Target, a BrnT family toxin from a Vulcanimicrobiota bacterium: MDEDDYRDDGYEWSEAKSADRMARSGFDFHAARRVLESDRYVERWDERHSGLDEERVVATGMLGPAYISVVYTPRGSRKRIISAFEADDDDIADFMVTYALE

Starting antibody Fv, numbered sequentially along each chain: VH: EVQLLESGGGLVQPGGSLRLSCAASGFTFSKRRMNWVRQAPGKGLEWVSSISKSSSSTYYADSVKGRFTISRDNSKNTLYLQMNSLRAEDTAVYYCAGENRYGAMDVWGQGTTVTVSS VL: DIQMTQSPSSLSASVGDRVTITCRSSQRIRHNLNWYQQKPGKAPKLLIFVARRLQSGVPSRFRGSGSETDFTLTISGLQPEDSATYYCQQNNLYTSTFGGGTKVEIK

Predicted complex (target, then binder):
């Protein structure tokens, strides 16, 4: 674990990666976790590999007016946020099918 | 063309061991999470175990924890279930199943029968 | 530890009927629910995933609905080939649980 990691009872992440996302996209992992906390998102397994041994989940939901995807891996009772970014069209469509017809 | 074929079932006495295999073809096996699901005679489906794409994580139903071990060999496109300390209630048809990217089991084998009886 | 309660356990209906099967989870599972069909002597077949998404090749008379804890599979215009047992399944990231099944018979 890097000394600069964020951690609390529910979440953990790299503060360096969080800051990089803020600089690139205008939101950080504190903001992205609100999607997971909202409990309004669709999930799928992350199909991109990468030779990592741990499984990753892609959760797509809304942050204000925007659609974002939050990539996380479970860590016991916590979720480690690995990355977050603007959602692609297929994940937005999955969200819309799930919630727009309710 | 997508196929899963289970083998290794048979008759075994209580306390015995058995190893099931599931041979996969027609899809990229190493990119799918895999599962074992069983069905006792006249009963419903019961999830038994799952394994991540790289084997980094394995999960088990409480009824089999400590007795069953799921594994896979991605170079051979094969899923395994090692069953030890078998009990009469383990008697079932055992299916292997592959997940789609949303975790639903969209590919199933035809099953192999395990009978645990004196 | 999520329990799935499926009802009814069996039903009998006529060709052309609208049939409704329900599944209730003991905890909120958002839309992480799948439906399977199993005919005697055959492996299960995926019908619906993510509560509402129809699997490729499945007839449009099958429809999934619901969210959170209460889910429904509806067959509109029941056909003879729909005689089968239907299972719901929750799928969290770690473990999975099937409902007890609903046997659908044609009168």
């Amino acid at each position: 674990m890097d000394e600069d990691d964020y951690r609390d009872d529910g979440y953990e992440w790299s503060e360096a990666k969080s800051a990089d996302r803020m600089a690139r996209s205008g939101f950080d992992f504190h903001a992205a976790r609100r999607v997971l906390e909202s409990d309004r998102y669709v999930e799928r397994w992350d199909e991109r590999h990468s030779g990592l041994d741990e499984e990753r989940v892609v959760a797509t939901g809304m942050l204000g007016p925007a659609y974002i995807s939050v990539v996380y891996t479970p860590r016991g009772s916590r979720k480690r946020i690995i990355s977050a970014f603007e959602a692609d069209d297929d994940d937005i469509a999955d969200f819309m099918v799930t919630y727009a017809l309710e | 063309e997508v196929q899963l074929l289970e083998s290794g079932g048979g008759l075994v006495q209580p306390g015995g061991s058995l190893r099931l295999s599931c041979a996969a073809s027609g899809f990229t096996f190493s990119k799918r999470r895999m599962n074992w699901v069983r069905q006792a005679p006249g009963k419903g489906l019961e999830w038994v175990s799952s394994i991540s794409k790289s084997s980094s994580s394995t999960y088990y139903a409480d009824s089999v924890k400590g007795r069953f071990t799921i594994s896979r060999d991605n170079s051979k496109n094969t899923l395994y279930l090692q069953m030890n300390s078998l009990r009469a209630e383990d008697t079932a048809v055992y299916y292997c199943a592959g997940e789609n990217r949303y975790g639903a089991m969209d590919v199933w084998g035809q099953g192999t029968t395990v009978t645990v009886s004196s | 530890d999520i329990q799935m309660t499926q009802s009814p356990s069996s039903l009998s209906a006529s060709v052309g009927d609208r049939v409704t099967i329900t599944c209730r989870s003991s905890q909120r599972i958002r839309h992480n629910l799948n439906w399977y069909q199993q005919k005697p002597g055959k492996a299960p077949k995926l019908l619906i995933f993510v509560a509402r998404r129809l699997q490729s090749g499945v007839p449009s008379r099958f429809r999934g609905s619901g969210s959170e804890t209460d889910f429904t599979l509806t067959i509109s215009g029941l056909q003879p080939e729909d005689s089968a047992t239907y299972y719901c399944q929750q799928n969290n990231l770690y473990t999975s649980t099937f409902g007890g099944g609903t046997k659908v018979e044609i009168k």

The site spans the target's strand residues Val42 to Trp45, nearby loops bearing Asp39, Glu47 and Glu55, and a helix carrying Asp94, Val97, Thr98 and Tyr99. All structures and binding outcomes here are computed predictions, not measurements. Each candidate is compared with the parent sequence, the best design up to that point.

## Heavy-chain 59, light-chain 94

What happens with heavy-chain Y59F and light-chain Y94S? The pair is predicted to impair binding, and no reliable pose emerges. Heavy-chain Tyr59 only grazes target Glu55, while light-chain Tyr94 rests on target Pro74. Losing that ring contact may matter, but the mutations are not tested separately.

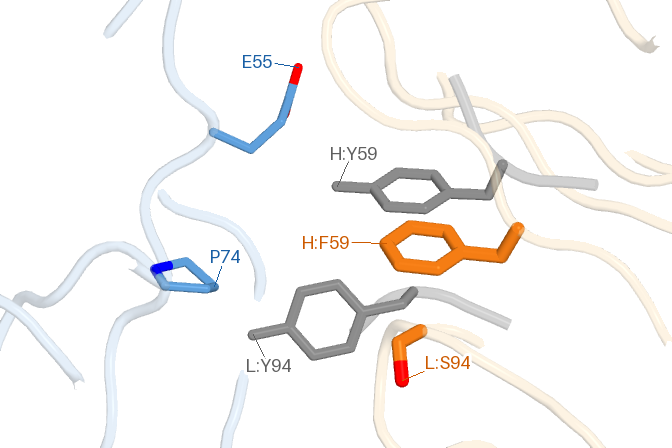
Light-chain Y94S and heavy-chain Y59F near target Glu55 and Pro74, with old side chains gray, new ones orange and target residues blue. These views use one predicted model apiece and draw its polar contacts as dashes; some don't hold up in repeat predictions, and the text doesn't count them.

## Light-chain 30

How does light-chain R30M fare? It is predicted to be severely damaging, leaving the placement uncertain. In CDR-L1, Arg30 forms salt bridges with target Asp39 and Glu43 and hydrogen-bonds to Tyr41. Methionine is long but neutral, so charge and hydrogen bonding probably matter here.

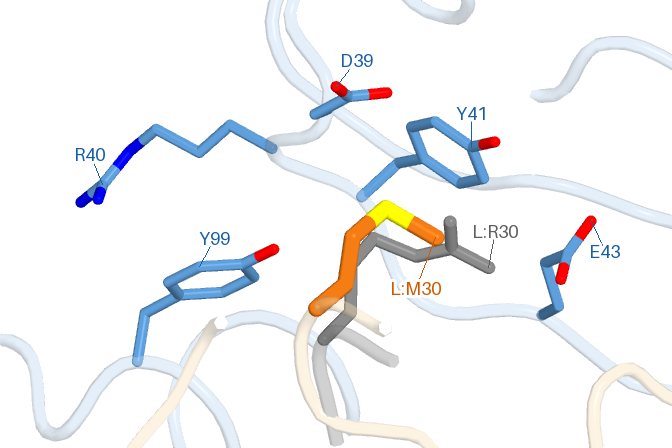
Light-chain R30M beside target Asp39, Tyr41 and Glu43.

## Heavy-chain 59

And heavy-chain Y59H? It is predicted to be tolerated, with no gain, so the parent sequence stays. Histidine gives up tyrosine's marginal touch on target Glu55, and heavy-chain Lys53 loses a hydrogen bond to the target's Asp46 backbone. Neither seems essential.

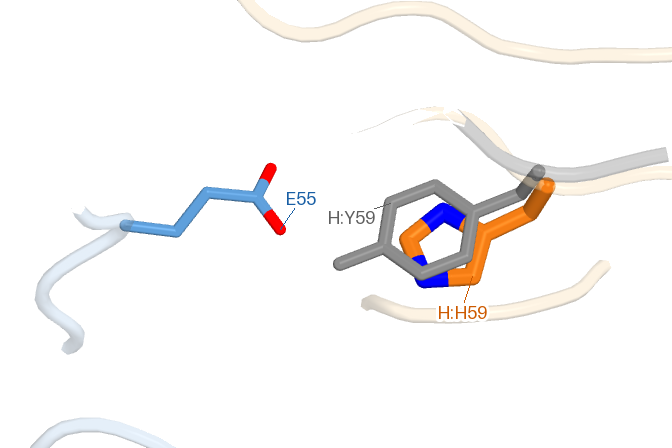
Heavy-chain Y59H near target Glu55.

## Heavy-chain 101, light-chain 53

What follows from heavy-chain R101H with light-chain R53K? The modelled interface deteriorates and has no dependable pose. Heavy-chain Arg101 pairs with target Glu47 and Asp91, and light-chain Arg53 with Asp94. A shorter, mostly neutral histidine could forfeit the first two salt bridges, though lysine may share the blame.

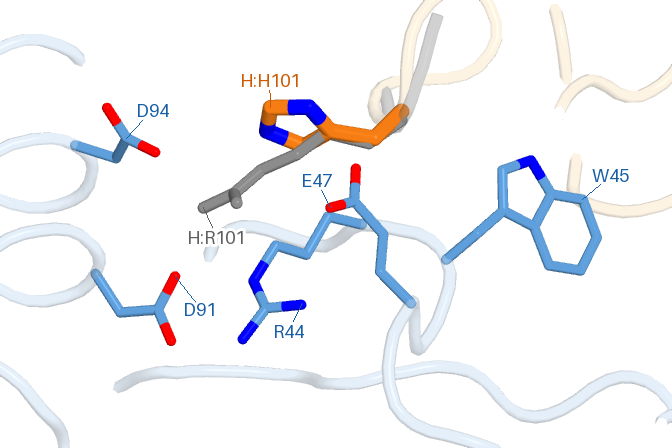
Heavy-chain R101H among target Arg44, Trp45, Glu47 and Asp91.

## Heavy-chain 31, light-chain 30

What about heavy-chain K31H with light-chain R30L? This candidate is computed to be highly unfavorable and cannot be placed confidently. Heavy-chain Lys31 has no stable contact to lose, so suspicion falls on leucine, which cannot replace arginine's bonds to target Asp39, Tyr41 and Glu43.

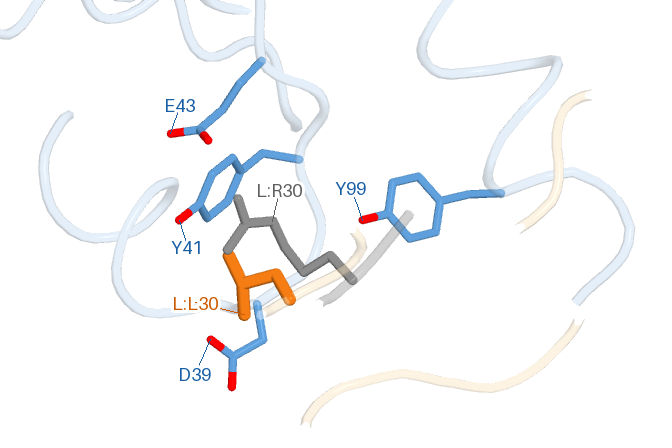
Light-chain R30L beside target Asp39, Tyr41 and Glu43.

## Heavy-chain 52 and 100

Where do heavy-chain S52Y and N100K lead? They are predicted to be damaging, with the pose unresolved. In the binder, Ser52 sits against target Glu55 and Asn100 makes no lasting contact. Tyrosine may crowd the site, but the added lysine cannot be excluded.

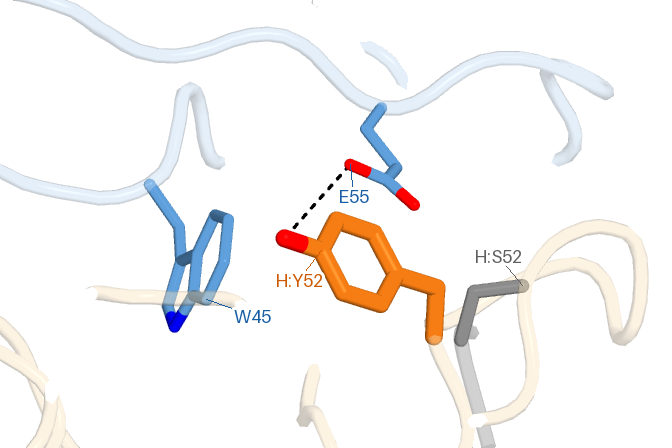
Heavy-chain S52Y near target Trp45 and Glu55.

## Light-chain 32 and 93

How do light-chain N32I and L93F perform? The modelled interface deteriorates sharply, and no convincing arrangement appears. Light-chain Asn32 brushes target Glu43, and light-chain Leu93 lies against Trp45 and Val57. Either a nonpolar group beside the acid or a bulkier ring could disturb the fit.

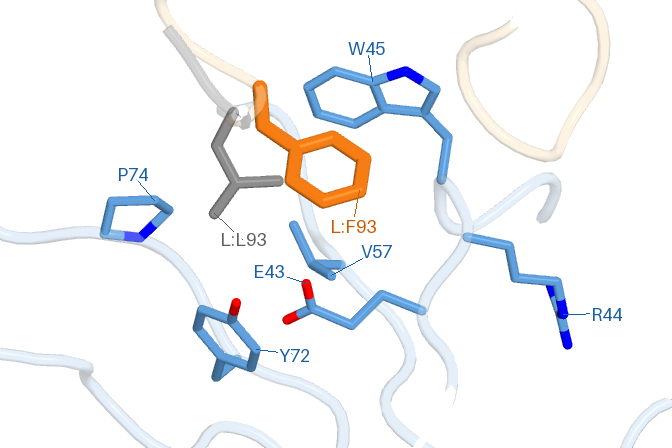
Light-chain L93F near target Trp45 and Val57.

## Heavy-chain 102, light-chain 30

What comes of heavy-chain Y102T with light-chain R30Q? They are predicted to impair binding greatly, with no trustworthy pose. Threonine lacks the reach of the tyrosine, which contacts target Arg44 and hydrogen-bonds to Asp94. Glutamine can donate hydrogen bonds but cannot form arginine's salt bridges. Both losses may contribute.

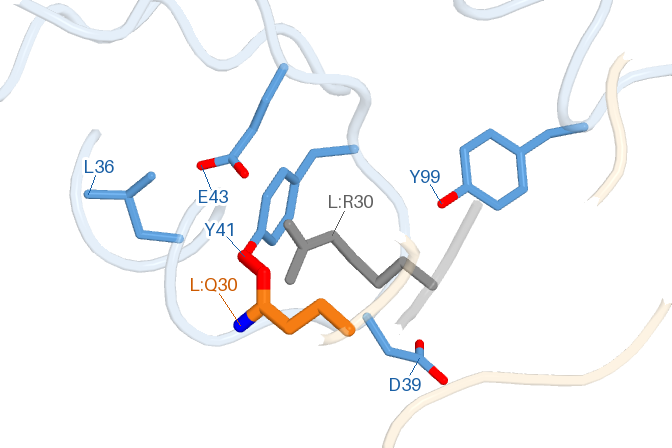
Light-chain R30Q beside target Asp39, Tyr41 and Glu43.

## Light-chain 31

What does light-chain H31N do? It is predicted to be advantageous and enters the parent sequence. Histidine lies against target Thr98 and Tyr99, whereas asparagine contacts Val42 and Thr98. Light-chain Arg30 and Ser67 gain hydrogen bonds to the target's backbone, though heavy-chain Tyr102 lets go of target Asp94. The smaller residue may let the light chain settle more closely.

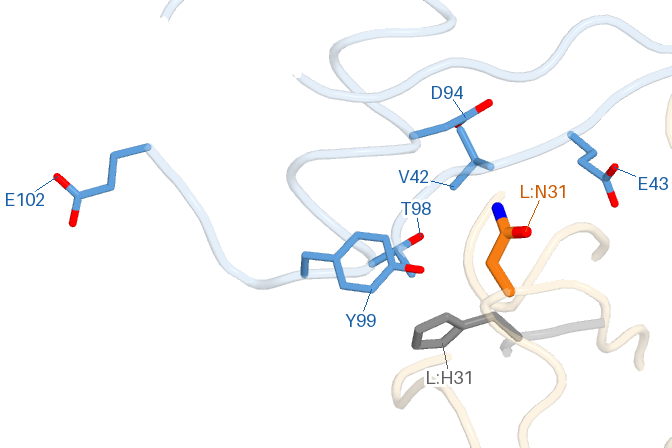
Light-chain H31N among target Val42, Thr98 and Tyr99.

## Heavy-chain 52, light-chain 93

How about heavy-chain S52D with light-chain L93F? The combination is computed to be unfavorable. Aspartate puts a negative charge beside target Glu55, whose salt bridge passes from heavy-chain Arg33 to Lys53. Phenylalanine keeps target Trp45 but trades Val57 for Glu43 and Arg44. Repulsion and altered packing are both plausible causes.

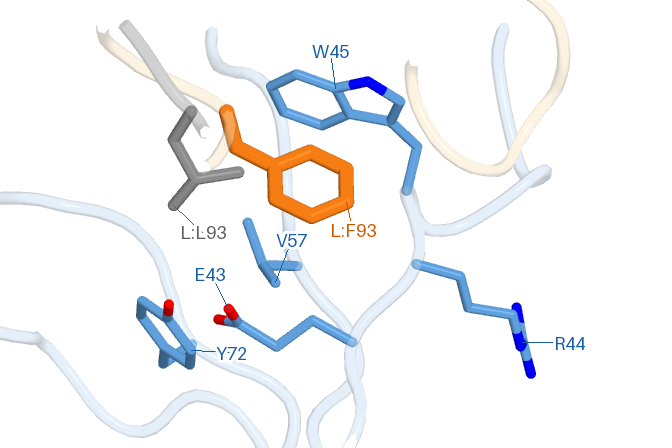
Light-chain L93F near target Glu43, Arg44, Trp45 and Val57.

## Heavy-chain 101 and 103

What results from heavy-chain R101K and G103F in CDR-H3? The modelled interface improves, and both join the parent sequence. Lysine preserves the salt bridge to target Glu47 and the backbone hydrogen bond with Trp45. Where glycine hardly reaches target Trp45, phenylalanine covers Glu43, Arg44 and Trp45. That packing may outweigh heavy-chain Arg33's lost bridge to target Glu55, although neither mutation is tested alone.

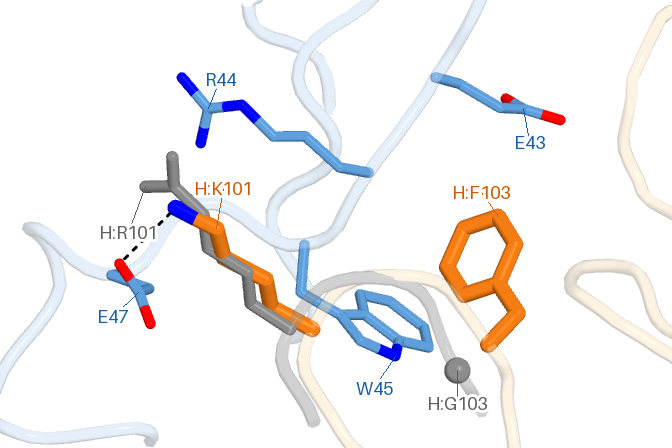
Heavy-chain R101K and G103F against target Glu43, Arg44, Trp45 and Glu47.

## Heavy-chain 102

What is the effect of heavy-chain Y102A? It is predicted to be very damaging. Tyrosine leans on target Arg44, while alanine merely skims Glu43. Salt bridges from heavy-chain Lys101 to target Glu47 and light-chain Arg30 to target Asp39 also disappear, suggesting that the ring steadies the wider interface.

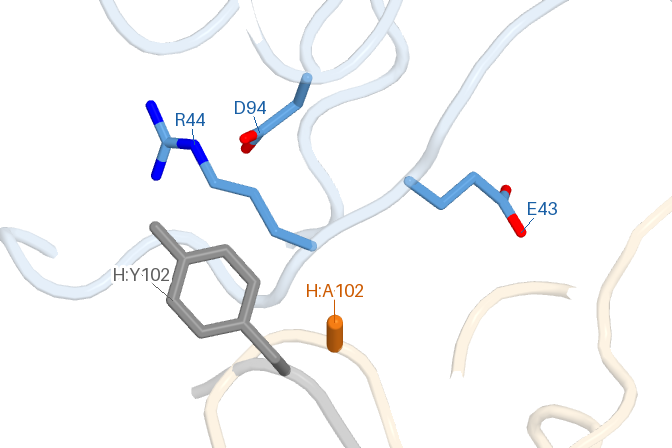
Heavy-chain Y102A near target Glu43, Arg44 and Asp94.

## Heavy-chain 52, light-chain 31

How do heavy-chain S52F and light-chain N31H compare with the parent sequence? They are predicted to impair binding. Phenylalanine adds contact with target Trp45, and histidine leaves target Val42 for Thr98, Tyr99 and Glu102. The backbone hydrogen bonds gained with asparagine vanish, which implicates the reversal without clearing phenylalanine.

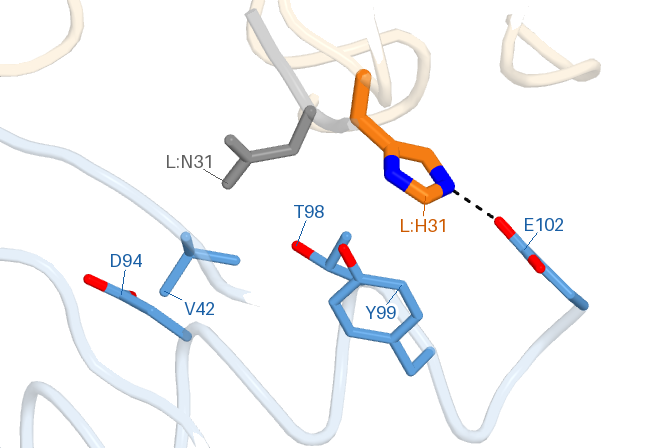
Light-chain N31H among target Val42, Thr98, Tyr99 and Glu102.

## Heavy-chain 33, light-chain 52

And heavy-chain R33W with light-chain R52K? This candidate is computed to be strongly unfavorable, with no settled pose. Heavy-chain Arg33 rests on target Trp45, while light-chain Arg52 pairs with Asp94 and touches Val97. Tryptophan may fit poorly, or lysine may miss arginine's broader contacts.

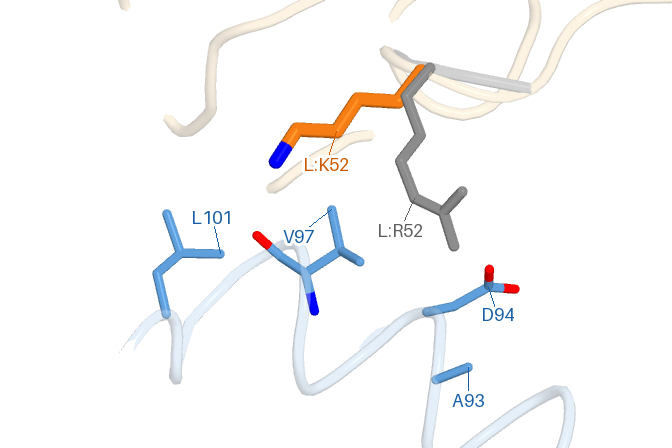
Light-chain R52K, laid onto the earlier design's pose, near target Asp94 and Val97.

## Heavy-chain 53

What does heavy-chain K53R bring? It is predicted to be tolerated, leaving the parent sequence unchanged. Lysine has no persistent partner, whereas arginine touches target Ser50 and forms a salt bridge with Glu55. These contacts do not explain why the outcome stays level.

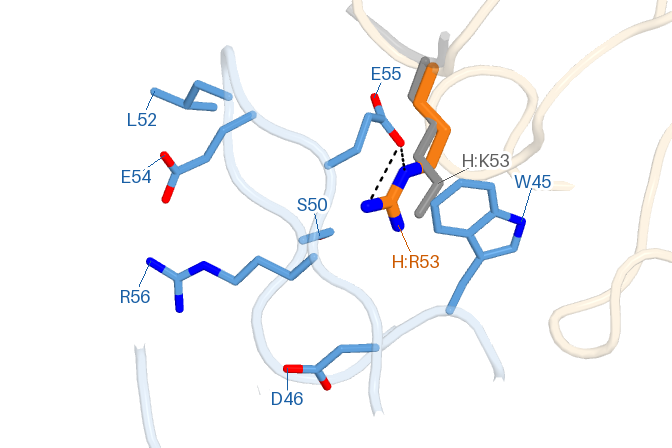
Heavy-chain K53R near target Ser50 and Glu55.

## Heavy-chain 53 and 101

What happens under heavy-chain K53A and K101R? The modelled interface deteriorates. Alanine only grazes target Gly51 and Glu55, and arginine keeps lysine's packing but lacks its salt bridge to Glu47. Arginine forms that bridge in earlier designs, so the loss may depend on its surroundings.

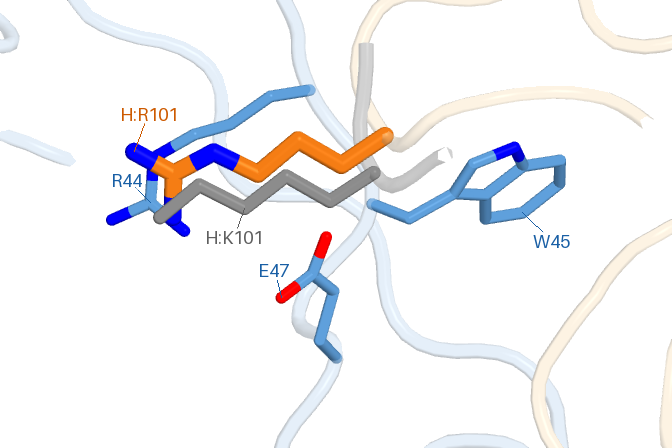
Heavy-chain K101R beside target Arg44, Trp45 and Glu47.

## Light-chain 30 and 52

Where do light-chain R30D and R52S take the design? They are predicted to be severely damaging, and the pose becomes doubtful. Aspartate would face target Asp39 and Glu43 with like charge, while serine gives up arginine's salt bridge to target Asp94. Both probably suit this acidic surface poorly.

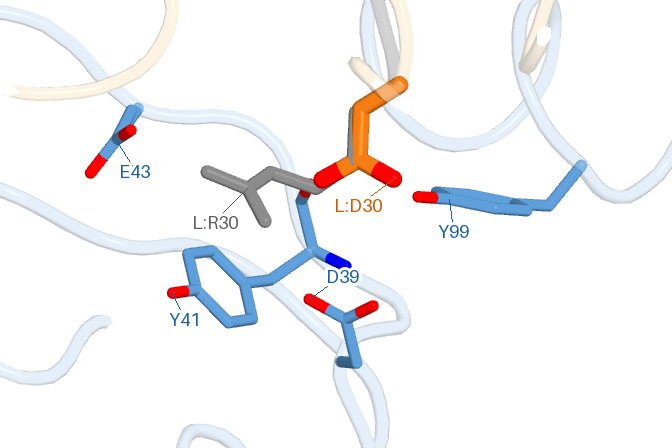
Light-chain R30D, laid onto the earlier design's pose, near target Asp39, Tyr41 and Glu43.

## Heavy-chain 52, light-chain 53

How do heavy-chain S52N and light-chain R53H fare? Together they are predicted to improve binding, and both are kept. Asparagine adds a hydrogen bond to target Glu55. Histidine exchanges arginine's salt bridge with target Asp94 for packing on Asp94, Val97 and Thr98, with hydrogen bonds to Thr98 and the Asp94 backbone. Heavy-chain Tyr102 also regains target Asp94. The credit cannot be divided between the mutations.

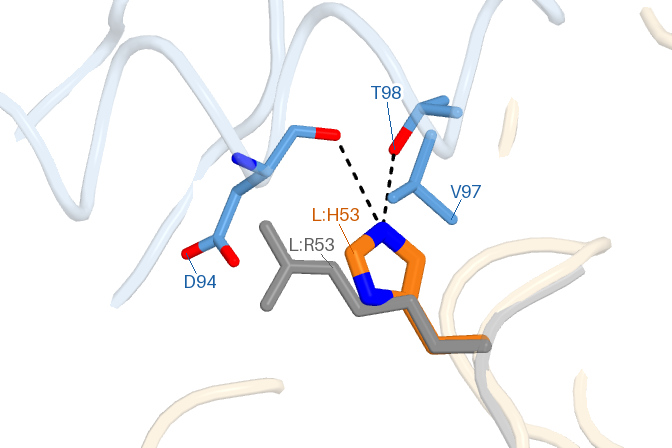
Light-chain R53H at target Asp94, Val97 and Thr98, with the old binder laid onto the new pose.

## What the target favors

The best design carries heavy-chain S52N, R101K and G103F with light-chain H31N and R53H. Its modelled interface is confident and greatly improved over the start.

Final sequence: VH: EVQLLESGGGLVQPGGSLRLSCAASGFTFSKRRMNWVRQAPGKGLEWVSSINKSSSSTYYADSVKGRFTISRDNSKNTLYLQMNSLRAEDTAVYYCAGENKYFAMDVWGQGTTVTVSS VL: DIQMTQSPSSLSASVGDRVTITCRSSQRIRNNLNWYQQKPGKAPKLLIFVARHLQSGVPSRFRGSGSETDFTLTISGLQPEDSATYYCQQNNLYTSTFGGGTKVEIK

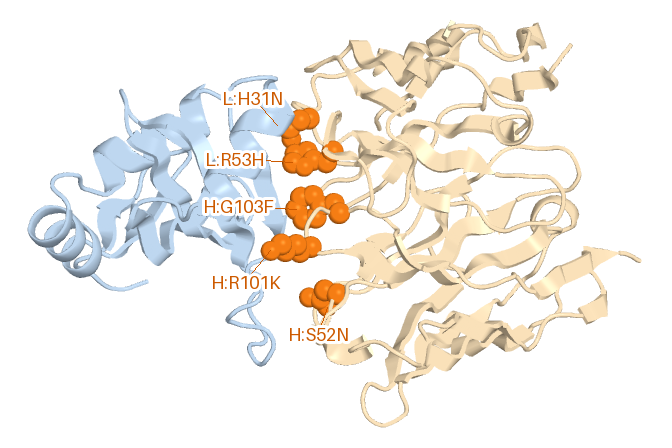
The final complex, with the target pale blue, the binder pale orange and side chains that differ from the start as orange spheres.

The predictions favor arginine at light-chain 30, facing target Asp39, Tyr41 and Glu43, and an aromatic ring at heavy-chain 102, against target Arg44. Asparagine is preferred to histidine at light-chain 31. Single mutations support all three choices.

Paired mutations suggest lysine at heavy-chain 101 for target Glu47, phenylalanine at heavy-chain 103 over the strand, and a small neutral hydrogen-bond donor at heavy-chain 52. They also favor histidine at light-chain 53 against the helix, and keeping heavy-chain Arg33 and light-chain Arg52 and Leu93.

The models argue against removing the charge at light-chain 30 or the ring at heavy-chain 102 and, less firmly, against acidic or bulky residues at heavy-chain 52. Heavy-chain 53 and 59 accept the single substitutions tried, with no predicted gain.